Side-chain requirements of a minibinder against a Poales glutathione transferase

A protein surface rich in alanine, proline and methionine offers a binder few polar side chains to recognize. Specificity must come largely from shape and from whatever backbone groups lie exposed. This is the problem posed by the present site on a glutathione transferase from Poales, where helices and loops form a mostly nonpolar surface with scattered charges.

The target sequence is: MAPVKVFGPAMSTNVARVLVCLEEVGAEYEVVNINLQAKEHKGPELLARNPFGQIPAFQDGDVVLFESRAIAKYVLRKYKSADADLLREGNLREAAMVDVWTEVEAHQYNPALSPVVYECLIGPAMRGVPTNQKVVDESLEKLRKVLEVYEARLATSKYLAGDFLSFADLNHFPYSFYFMATPHAPLFDSFPHVKAWWERLMARPSMKKLGASMAAAASANKP

The starting minibinder, of 85 residues, is: GLSEEEKEKIRKIIRKLLEIIRKLLKKAEKGEADEKTWELIKKLLDISIKLFRKVRDEDNSGDISLSLFAIIVQVYYYYNKRLSQ

Backbone model:
């Protein structure tokens, strides 16, 4: 059987969201690199798989998907096992909590955190745009308020959706990983339960493997 | 605008600046970077980013973009490590 294919560079945040889910379920997969600098994502082959011309795209035989969070849920359903039940769809209350905290990541956490990543790292490196400190400061203030909510939740729950790992937690990996590479990583030191939660996630084999790969790609250039 | 020949000259300058920053980061890795070293790293990086904006091009800039990404991550890593002592 052919492995599922993920289209996009492995170091891209939304690609890494899919990859961490594939690693957690022990799935075999292939990363098909897409050269963003050459605008391959706007070419006919990527547009046939994602009509918005964005990465990632995904293929499992005749199933073609886009939207990293939807792709992630597909792979978590396909490869569900007793040891990797990350959507908890057999228990309505647990599944609802996974959905709540998945939506919190998408609509509260990511909008507060990702502008810091873009301004400090992606904008300068990909577009040559200097960091806009006003945007960073405004985003950090929003992020601090979100982390207060996370701190209260994680004071009484080992993971976001409950005392079990789920997609709600995994969904945070790629942007949080790059946020920790910014000068603003120490913000998490003010939130000890959030920090402990993040450290538990980063201790997992899946995130160690992908974090090392993302860091190696960032360090690959030599004189 | 700039001609392609002028852009390529600037790209060569950027690559030299990034090489210098890499050498300074080796001092930081060894714990040998003082405040003047960090000020120079920041200044050279700022110049590199501004020059890159002038010559960024989807076909000819991928090596510089990857180098900038790597260097920015390393700068933050070693600077934060120095502060945490």
């Amino acid at each position: 059987m052919a492995p599922v294919k993920v289209f996009g560079p492995a170091m891209s945040t939304n690609v890494a969201r899919v990859l961490v889910c594939l690693e957690e379920v022990g799935a075999e997969y292939e990363v098909v690199n897409i050269n963003l600098q050459a605008k391959e994502h706007k070419g006919p082959e990527l547009l046939a798989r994602n009509p918005f011309g964005q990465i990632p795209a995904f293929q499992d035989g005749d199933v073609v998907l886009f939207e990293s969070r939807a792709i992630a849920k597909y792979v978590l359903r396909k490869y569900k096992s007793a040891d990797a039940d990350l959507l908890r769809e057999g228990n309505l209350r647990e599944a609802a909590m996974v959905d709540v905290w998945t939506e919190v990541e998408a609509h509260q956490y990511n909008p507060a955190l990702s502008p810091v990543v873009y301004e400090c790292l992606i904008g300068p490196a990909m577009r040559g745009v200097p960091t806009n400190q006003k945007v960073v400061d405004e985003s950090l203030e929003k992020l601090r308020k979100v982390l207060e909510v996370y701190e209260a939740r994680l004071a009484t729950s080992k993971y976001l959706a409950g005392d079990f790992l789920s997609f709600a937690d995994l969904n945070h990996f790629p942007y949080s990983f790059y946020f920790m590479a910014t000068p603003h990583a120490p913000l998490f030191d003010s939130f000890p339960h959030v920090k402990a939660w993040w450290e538990r996630l980063m201790a997992r084999p899946s995130m160690k493997k992908l974090g090392a790969s993302m860091a190696a790609a960032a360090s690959a250039n030599k004189p | 605008g700039l001609s392609e020949e002028e852009k390529e000259k600037i790209r060569k300058i950027i690559r030299k600046l990034l090489e210098i920053i890499r050498k300074l980061l080796k001092k930081a890795e060894k714990g040998e970077a003082d405040e003047k070293t960090w000020e120079l790293i920041k200044k050279l990086l700022d110049i590199s980013i501004k020059l890159f904006r002038k010559v960024r091009d989807e076909d000819n800039s991928g090596d510089i973009s990857l180098s900038l990404f790597a260097i920015i991550v390393q700068v933050y890593y070693y600077y934060n490590k120095r502060l945490s002592q």

All structures and effects on binding described here are computed, not measured, and may be mistaken.

Initially, the binder's third helix lies against target residues including Met11, Leu121, Ala125 and Tyr178, while its second helix and the following loop meet the target around Pro124 to Gly128. Each candidate is made from, and compared with, the best design so far, called the template.

The first candidate, S65M in the third helix, scores level with the template. Serine hydrogen-bonds to the target's Gln37 and the backbone of Ala125, whereas methionine rests against Gln37 and Met126. The new nonpolar contact may offset the lost bonds, and the template keeps serine.

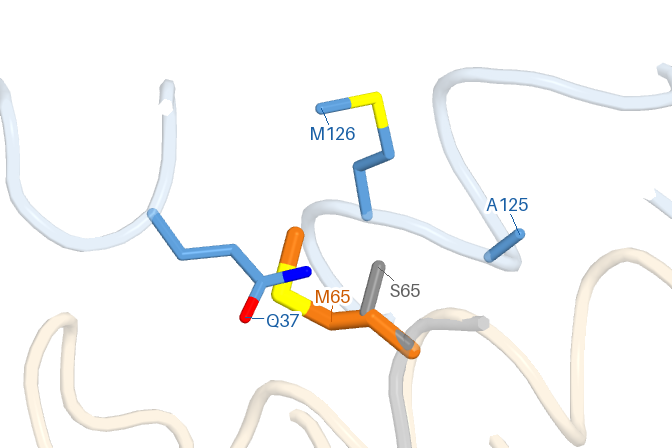
S65M beside target Gln37, Ala125 and Met126, with the old side chain gray, the new one orange and target residues blue. These views use one predicted model apiece and draw its polar contacts as dashes; only those that persist from model to model count as bonds in the text.

Combining R22E in the first helix with F69Y and A70P in the third gives a predicted loss. In the template, Arg22 bonds to the backbone of target Asn221, Phe69 sits among target Met11, Leu121, Ala125 and Tyr178, and Ala70 meets target Ala218. The candidate cannot be placed reliably. Charge reversal, a hydroxyl in nonpolar surroundings or a proline within a helix could each be responsible.

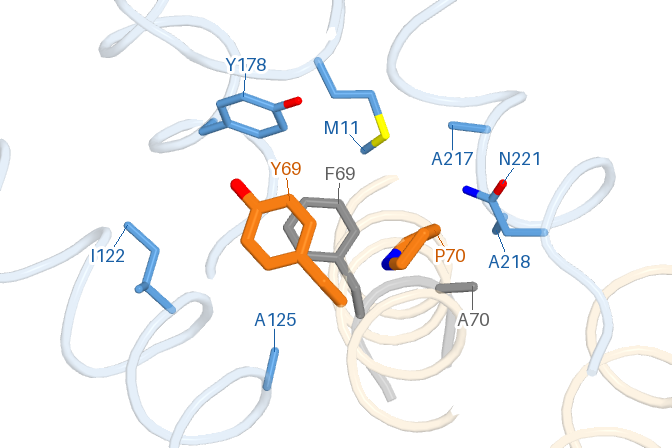
F69Y and A70P near target Met11, Ala125, Tyr178 and Ala218.

F69W alone leaves predicted affinity essentially unchanged. Tryptophan keeps the neighbors of phenylalanine and also reaches the target's Ile122 and Met126. The pocket seems to have room for a larger aromatic ring without rewarding it, and the change is not kept.

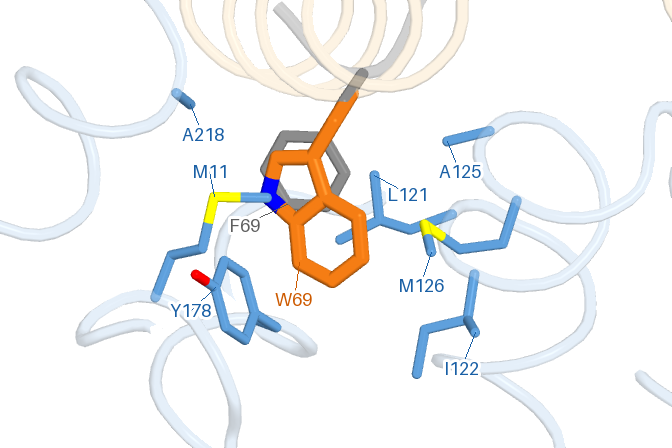
F69W among target Met11, Leu121, Ile122, Ala125, Met126 and Tyr178.

With S65Y, the design scores far below the template. The hydroxyl that bonded to target Gln37 and Ala125 gives way to a bulky phenol, and no dependable model of the complex emerges. Since methionine is tolerated here, the difficulty is probably the ring's width and rigidity.

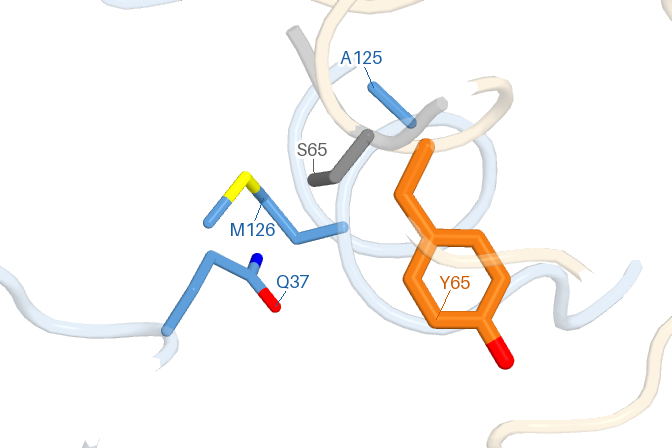
S65Y with target Gln37, Ala125 and Met126.

A candidate bearing L68R, F69L and A70R is expected to be a much weaker binder. These consecutive third-helix positions normally cover target Ala125, the pocket beside it and Ala218; their new arrangement is uncertain. Placing arginines against nonpolar surface while removing the aromatic ring is plausibly costly, although the contributions cannot be separated.

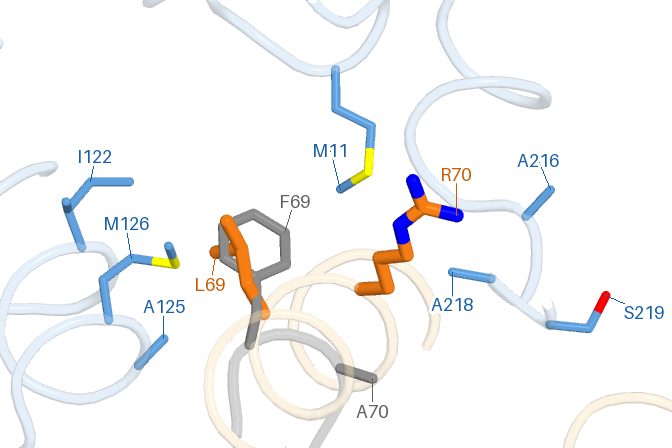
F69L and A70R near target Met11, Ala125, Met126 and Ala218.

I49K, in the second helix, brings a predicted gain and enters the template. Isoleucine lay against target Pro124 and Gly128, but lysine only grazes Pro124. Elsewhere, binder Asn80 gains contact with target Ala185, while binder Phe52 and Glu58 lose target Arg127 and Lys39, respectively. Lysine may suit a partly exposed position, but the contacts do not clearly explain the gain.

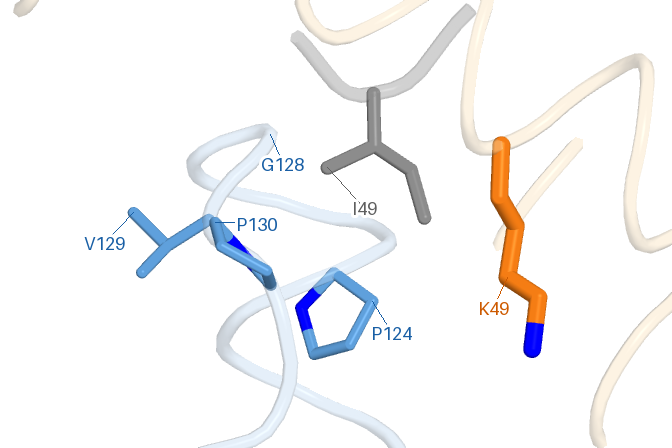
I49K beside target Pro124, Gly128, Val129 and Pro130.

With I41M, also in the second helix, predicted affinity rises, and the change is carried forward. Neither residue holds a lasting contact with the target. Any benefit is presumably indirect, perhaps through the way the binder's own helices fit together.

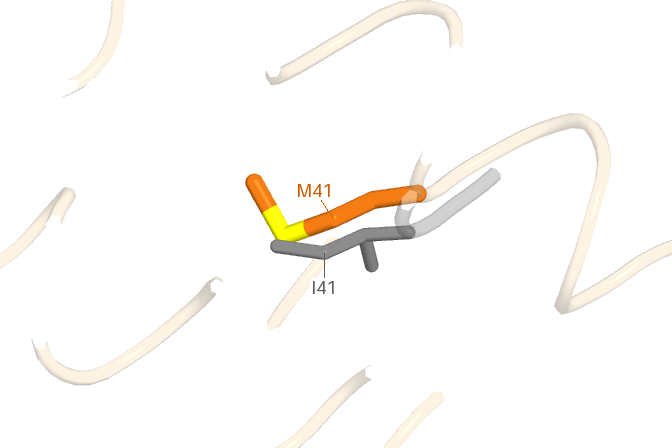
I41M, with no target residue near enough to be drawn.

The third-helix change V73I is inferior by the score. In the current template, valine fits among target Leu121, Tyr178, Ala181 and Ala215. Isoleucine loses Ala215, although binder Ala70 gains contact with target Ala218. That a larger side chain reaches less of the target suggests a snug space, where an added carbon shifts the helix.

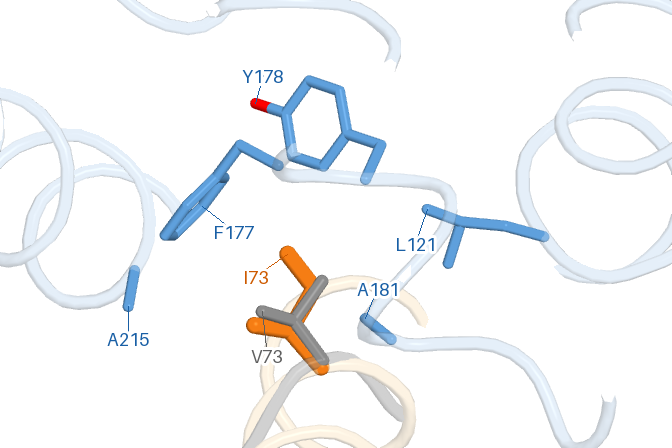
V73I among target Leu121, Phe177, Tyr178, Ala181 and Ala215.

At the adjacent position, Q74E scores below the template. Glutamine lies against target Ala215 and hydrogen-bonds to its backbone, whereas glutamate scarcely reaches it. Binder Ala70 picks up target Ala217, and binder Leu66 leaves target Met11. The likely cause is that an amide can donate a hydrogen bond to a backbone carbonyl, which a carboxylate of similar size cannot.

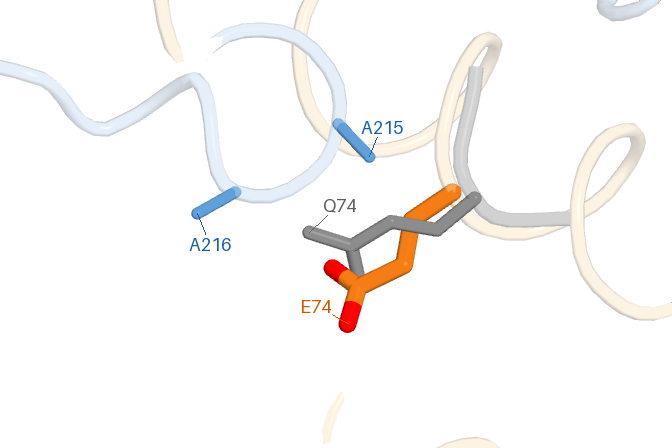
Q74E beside target Ala215 and Ala216.

G62N, early in the third helix, makes no appreciable difference to the score. Glycine and asparagine both merely brush target Gln37, so the added amide apparently finds no useful partner. Glycine stays in the template.

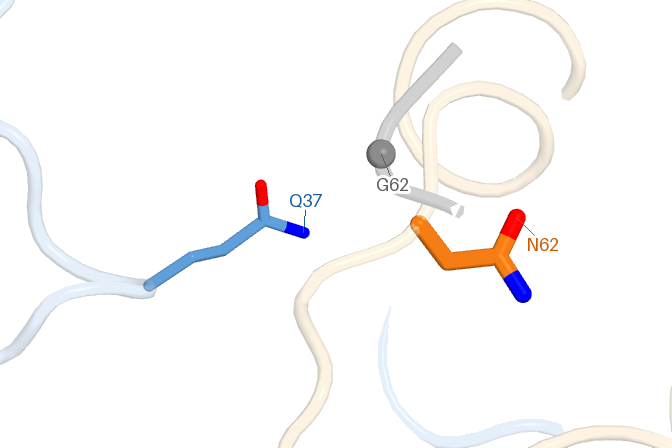
G62N beside target Gln37.

Introducing S65D lowers predicted affinity. Aspartate bonds to target Gln37 and touches Met126, but gives up serine's bond to the Ala125 backbone. Methionine forfeits that bond without penalty, so the loss more likely reflects the cost of holding a negative charge close to backbone carbonyls.

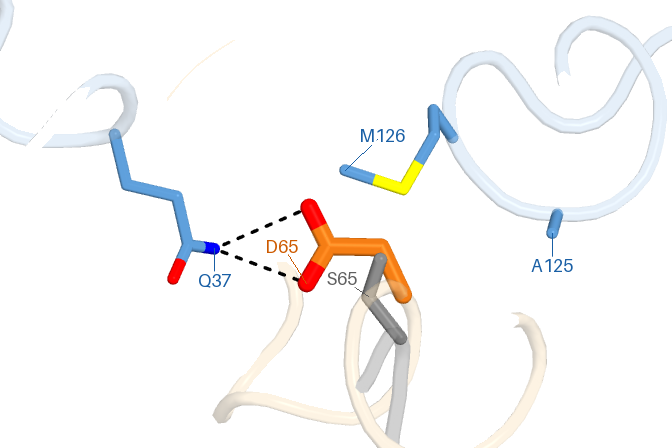
S65D with target Gln37, Ala125 and Met126.

Together, the third-helix changes S67D, Y77M and N80M produce a large predicted loss. Binder Asp67 gains a hydrogen bond to target Ser219, where serine had no stable contact. However, Met77 keeps only Phe177 of tyrosine's target neighbors, losing Met180 and Ala181. Binder Met80 touches target Ala185 and Pro186 but lacks asparagine's bonds to the backbone of Met180 and Thr182. These losses may outweigh the new bond, though no change is tested alone.

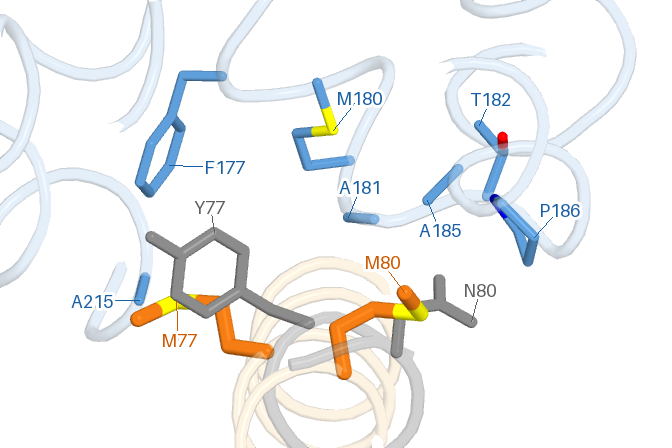
N80M and Y77M near target Phe177, Met180, Thr182, Ala185 and Pro186.

The Q74D candidate is far inferior by the score. Like glutamate, aspartate loses the backbone bond to target Ala215 and hardly meets that residue; a new contact between binder Arg53 and target Gly128 does not compensate. Both acids thus point to a need for a donor here, and aspartate's shorter reach may add to the penalty.

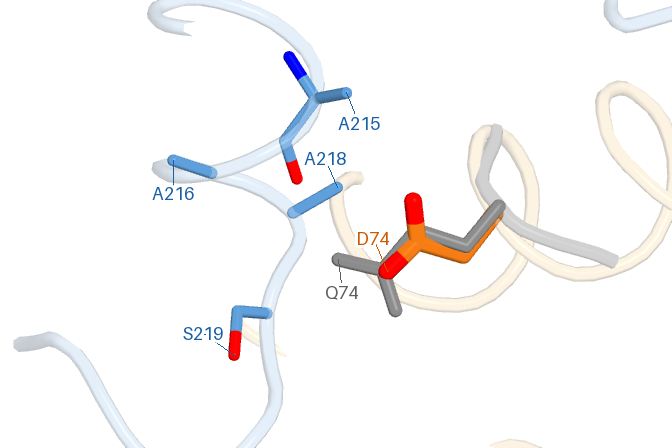
Q74D near target Ala215, Ala216, Ala218 and Ser219.

On making Y76T, late in the third helix, predicted affinity falls sharply. Tyrosine spans target Ala181, Thr182 and Pro183, while threonine no longer reaches the proline. Aromatic rings stack favorably on proline, and a short, branched side chain probably leaves that surface uncovered.

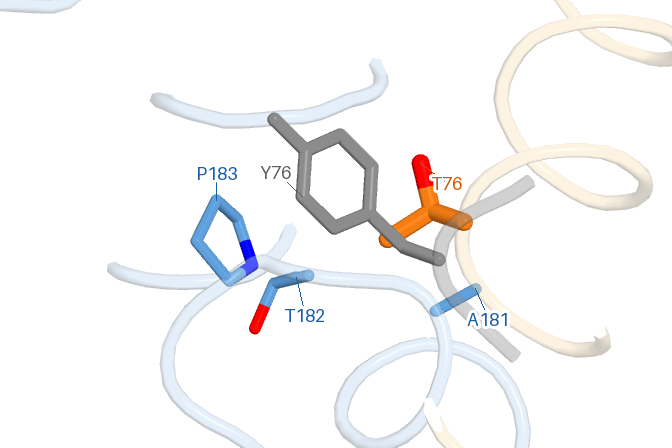
Y76T against target Ala181, Thr182 and Pro183.

S65R scores about the same as the template and is not adopted. Arginine exchanges the backbone bond at target Ala125 for one at Met126 and lies along that residue. Like methionine, it is long and flexible, which may let it find room that tyrosine cannot.

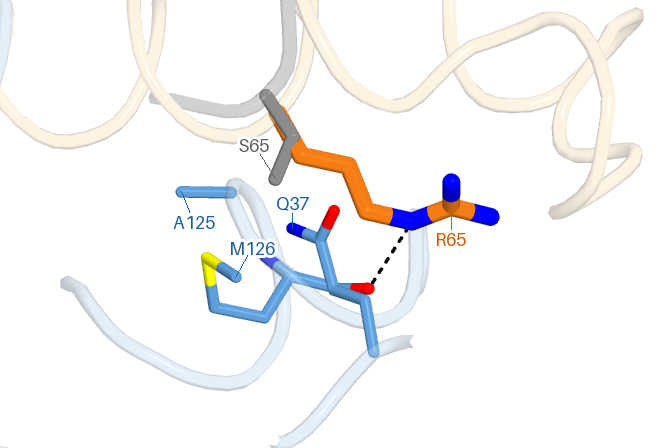
S65R beside target Gln37, Ala125 and Met126.

F52I in the second helix, joined by L66M and F69E in the third, scores far below the template. Beforehand, binder Phe52 covers target Ala125 and Gly128, and binder Leu66 and Phe69 both meet target Met11. Afterwards, the binding geometry is unresolved. Putting glutamate into the nonpolar pocket is a natural suspect, but the other changes may contribute.

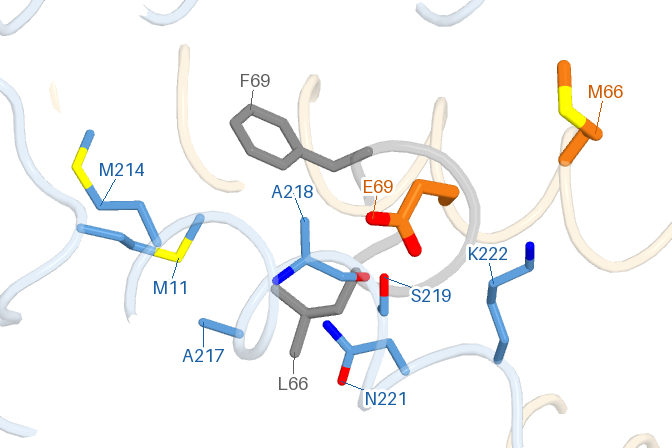
F69E and L66M with target Met11, Met214, Ala218 and Asn221.

The combination of L66I, V73Y and Y76A is expected to bind much more weakly. The original residues contact target Met11, the space between Leu121 and Ala215, and the stretch from Ala181 to Pro183, respectively. No trustworthy placement is found for the candidate. Enlarging binder Val73 and shortening Tyr76 both echo earlier unfavorable changes, without showing which matters more here.

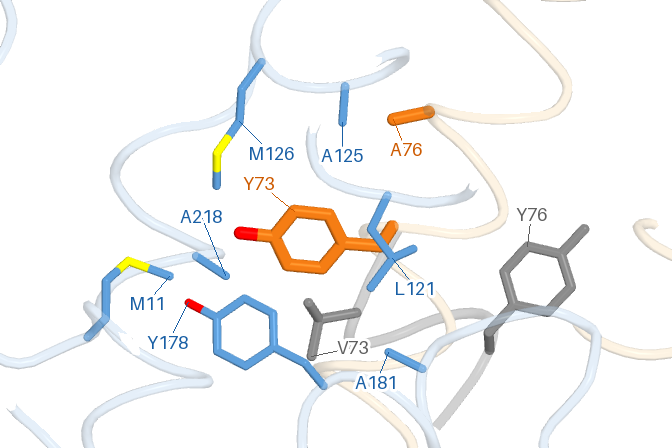
V73Y and Y76A near target Leu121, Ala125, Tyr178 and Ala181.

The candidate carrying R53Y, R56F and G62P scores above the template and replaces it. In the second helix, Arg53 touched only target Pro130, whereas tyrosine also covers Pro124, Gly128 and Val129. In the binder's loop, Phe56 gives up arginine's backbone bond to target Gly128, but stays against Arg127 and Gly128 and adds Met126. Binder Pro62 settles against target Gln37, which glycine only skimmed, while Leu66 loses target Met11. Flat rings may suit the exposed target loop, and proline is often accommodated near the start of a helix, but the gain belongs to the set as a whole.

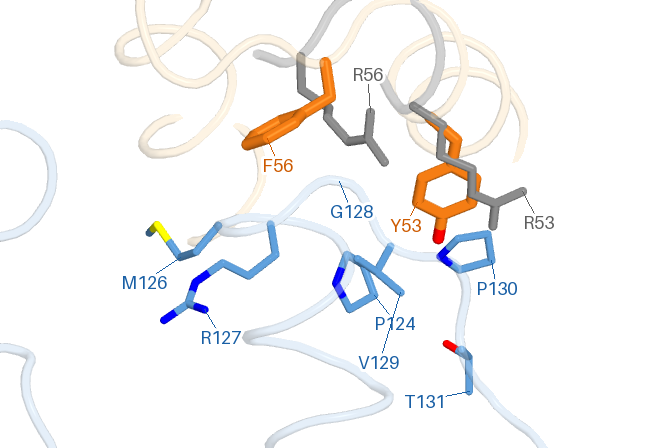
R53Y and R56F along target Pro124 and Met126 to Thr131.

This candidate is the best design overall. It carries I41M, I49K, R53Y, R56F and G62P, scores far above the starting design, and has a confidently modelled interface.

Its sequence is: GLSEEEKEKIRKIIRKLLEIIRKLLKKAEKGEADEKTWELMKKLLDISKKLFYKVFDEDNSPDISLSLFAIIVQVYYYYNKRLSQ

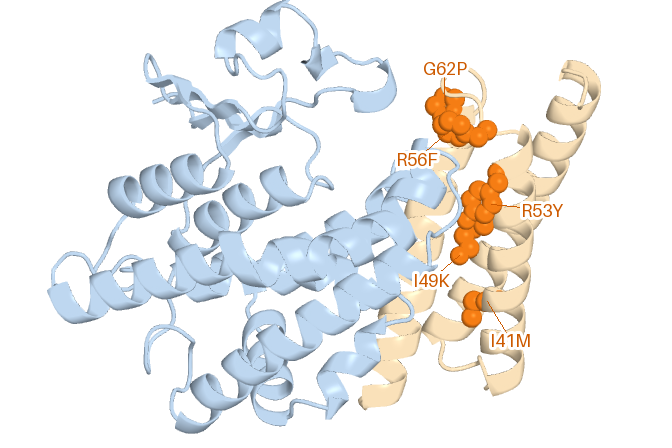
The final complex, with the target pale blue, the binder pale orange and side chains that differ from the start as orange spheres.

The predictions favor a binder whose third helix supplies a closely fitted nonpolar core. Position 69 suits phenylalanine or tryptophan in the pocket lined by target Met11, Leu121, Ala125 and Tyr178. Position 73 prefers valine to the larger isoleucine, and position 76 an aromatic ring that reaches target Pro183. Around this core, neutral polar side chains engage the target backbone: Gln74 at Ala215, Ser65 at Ala125 and, on less direct evidence, Asn80 at Met180 and Thr182. Position 65 also accepts flexible methionine or arginine.

At the periphery, the predictions favor binder Tyr53, Phe56 and Pro62 as a group, along with Lys49 and Met41, whose benefits the contacts leave unexplained. They disfavor acids at positions 65 and 74, tyrosine at 65 and a short side chain at 76. Charges at positions 68 to 70 and proline at 70 also appear best avoided, although that evidence comes only from combined changes.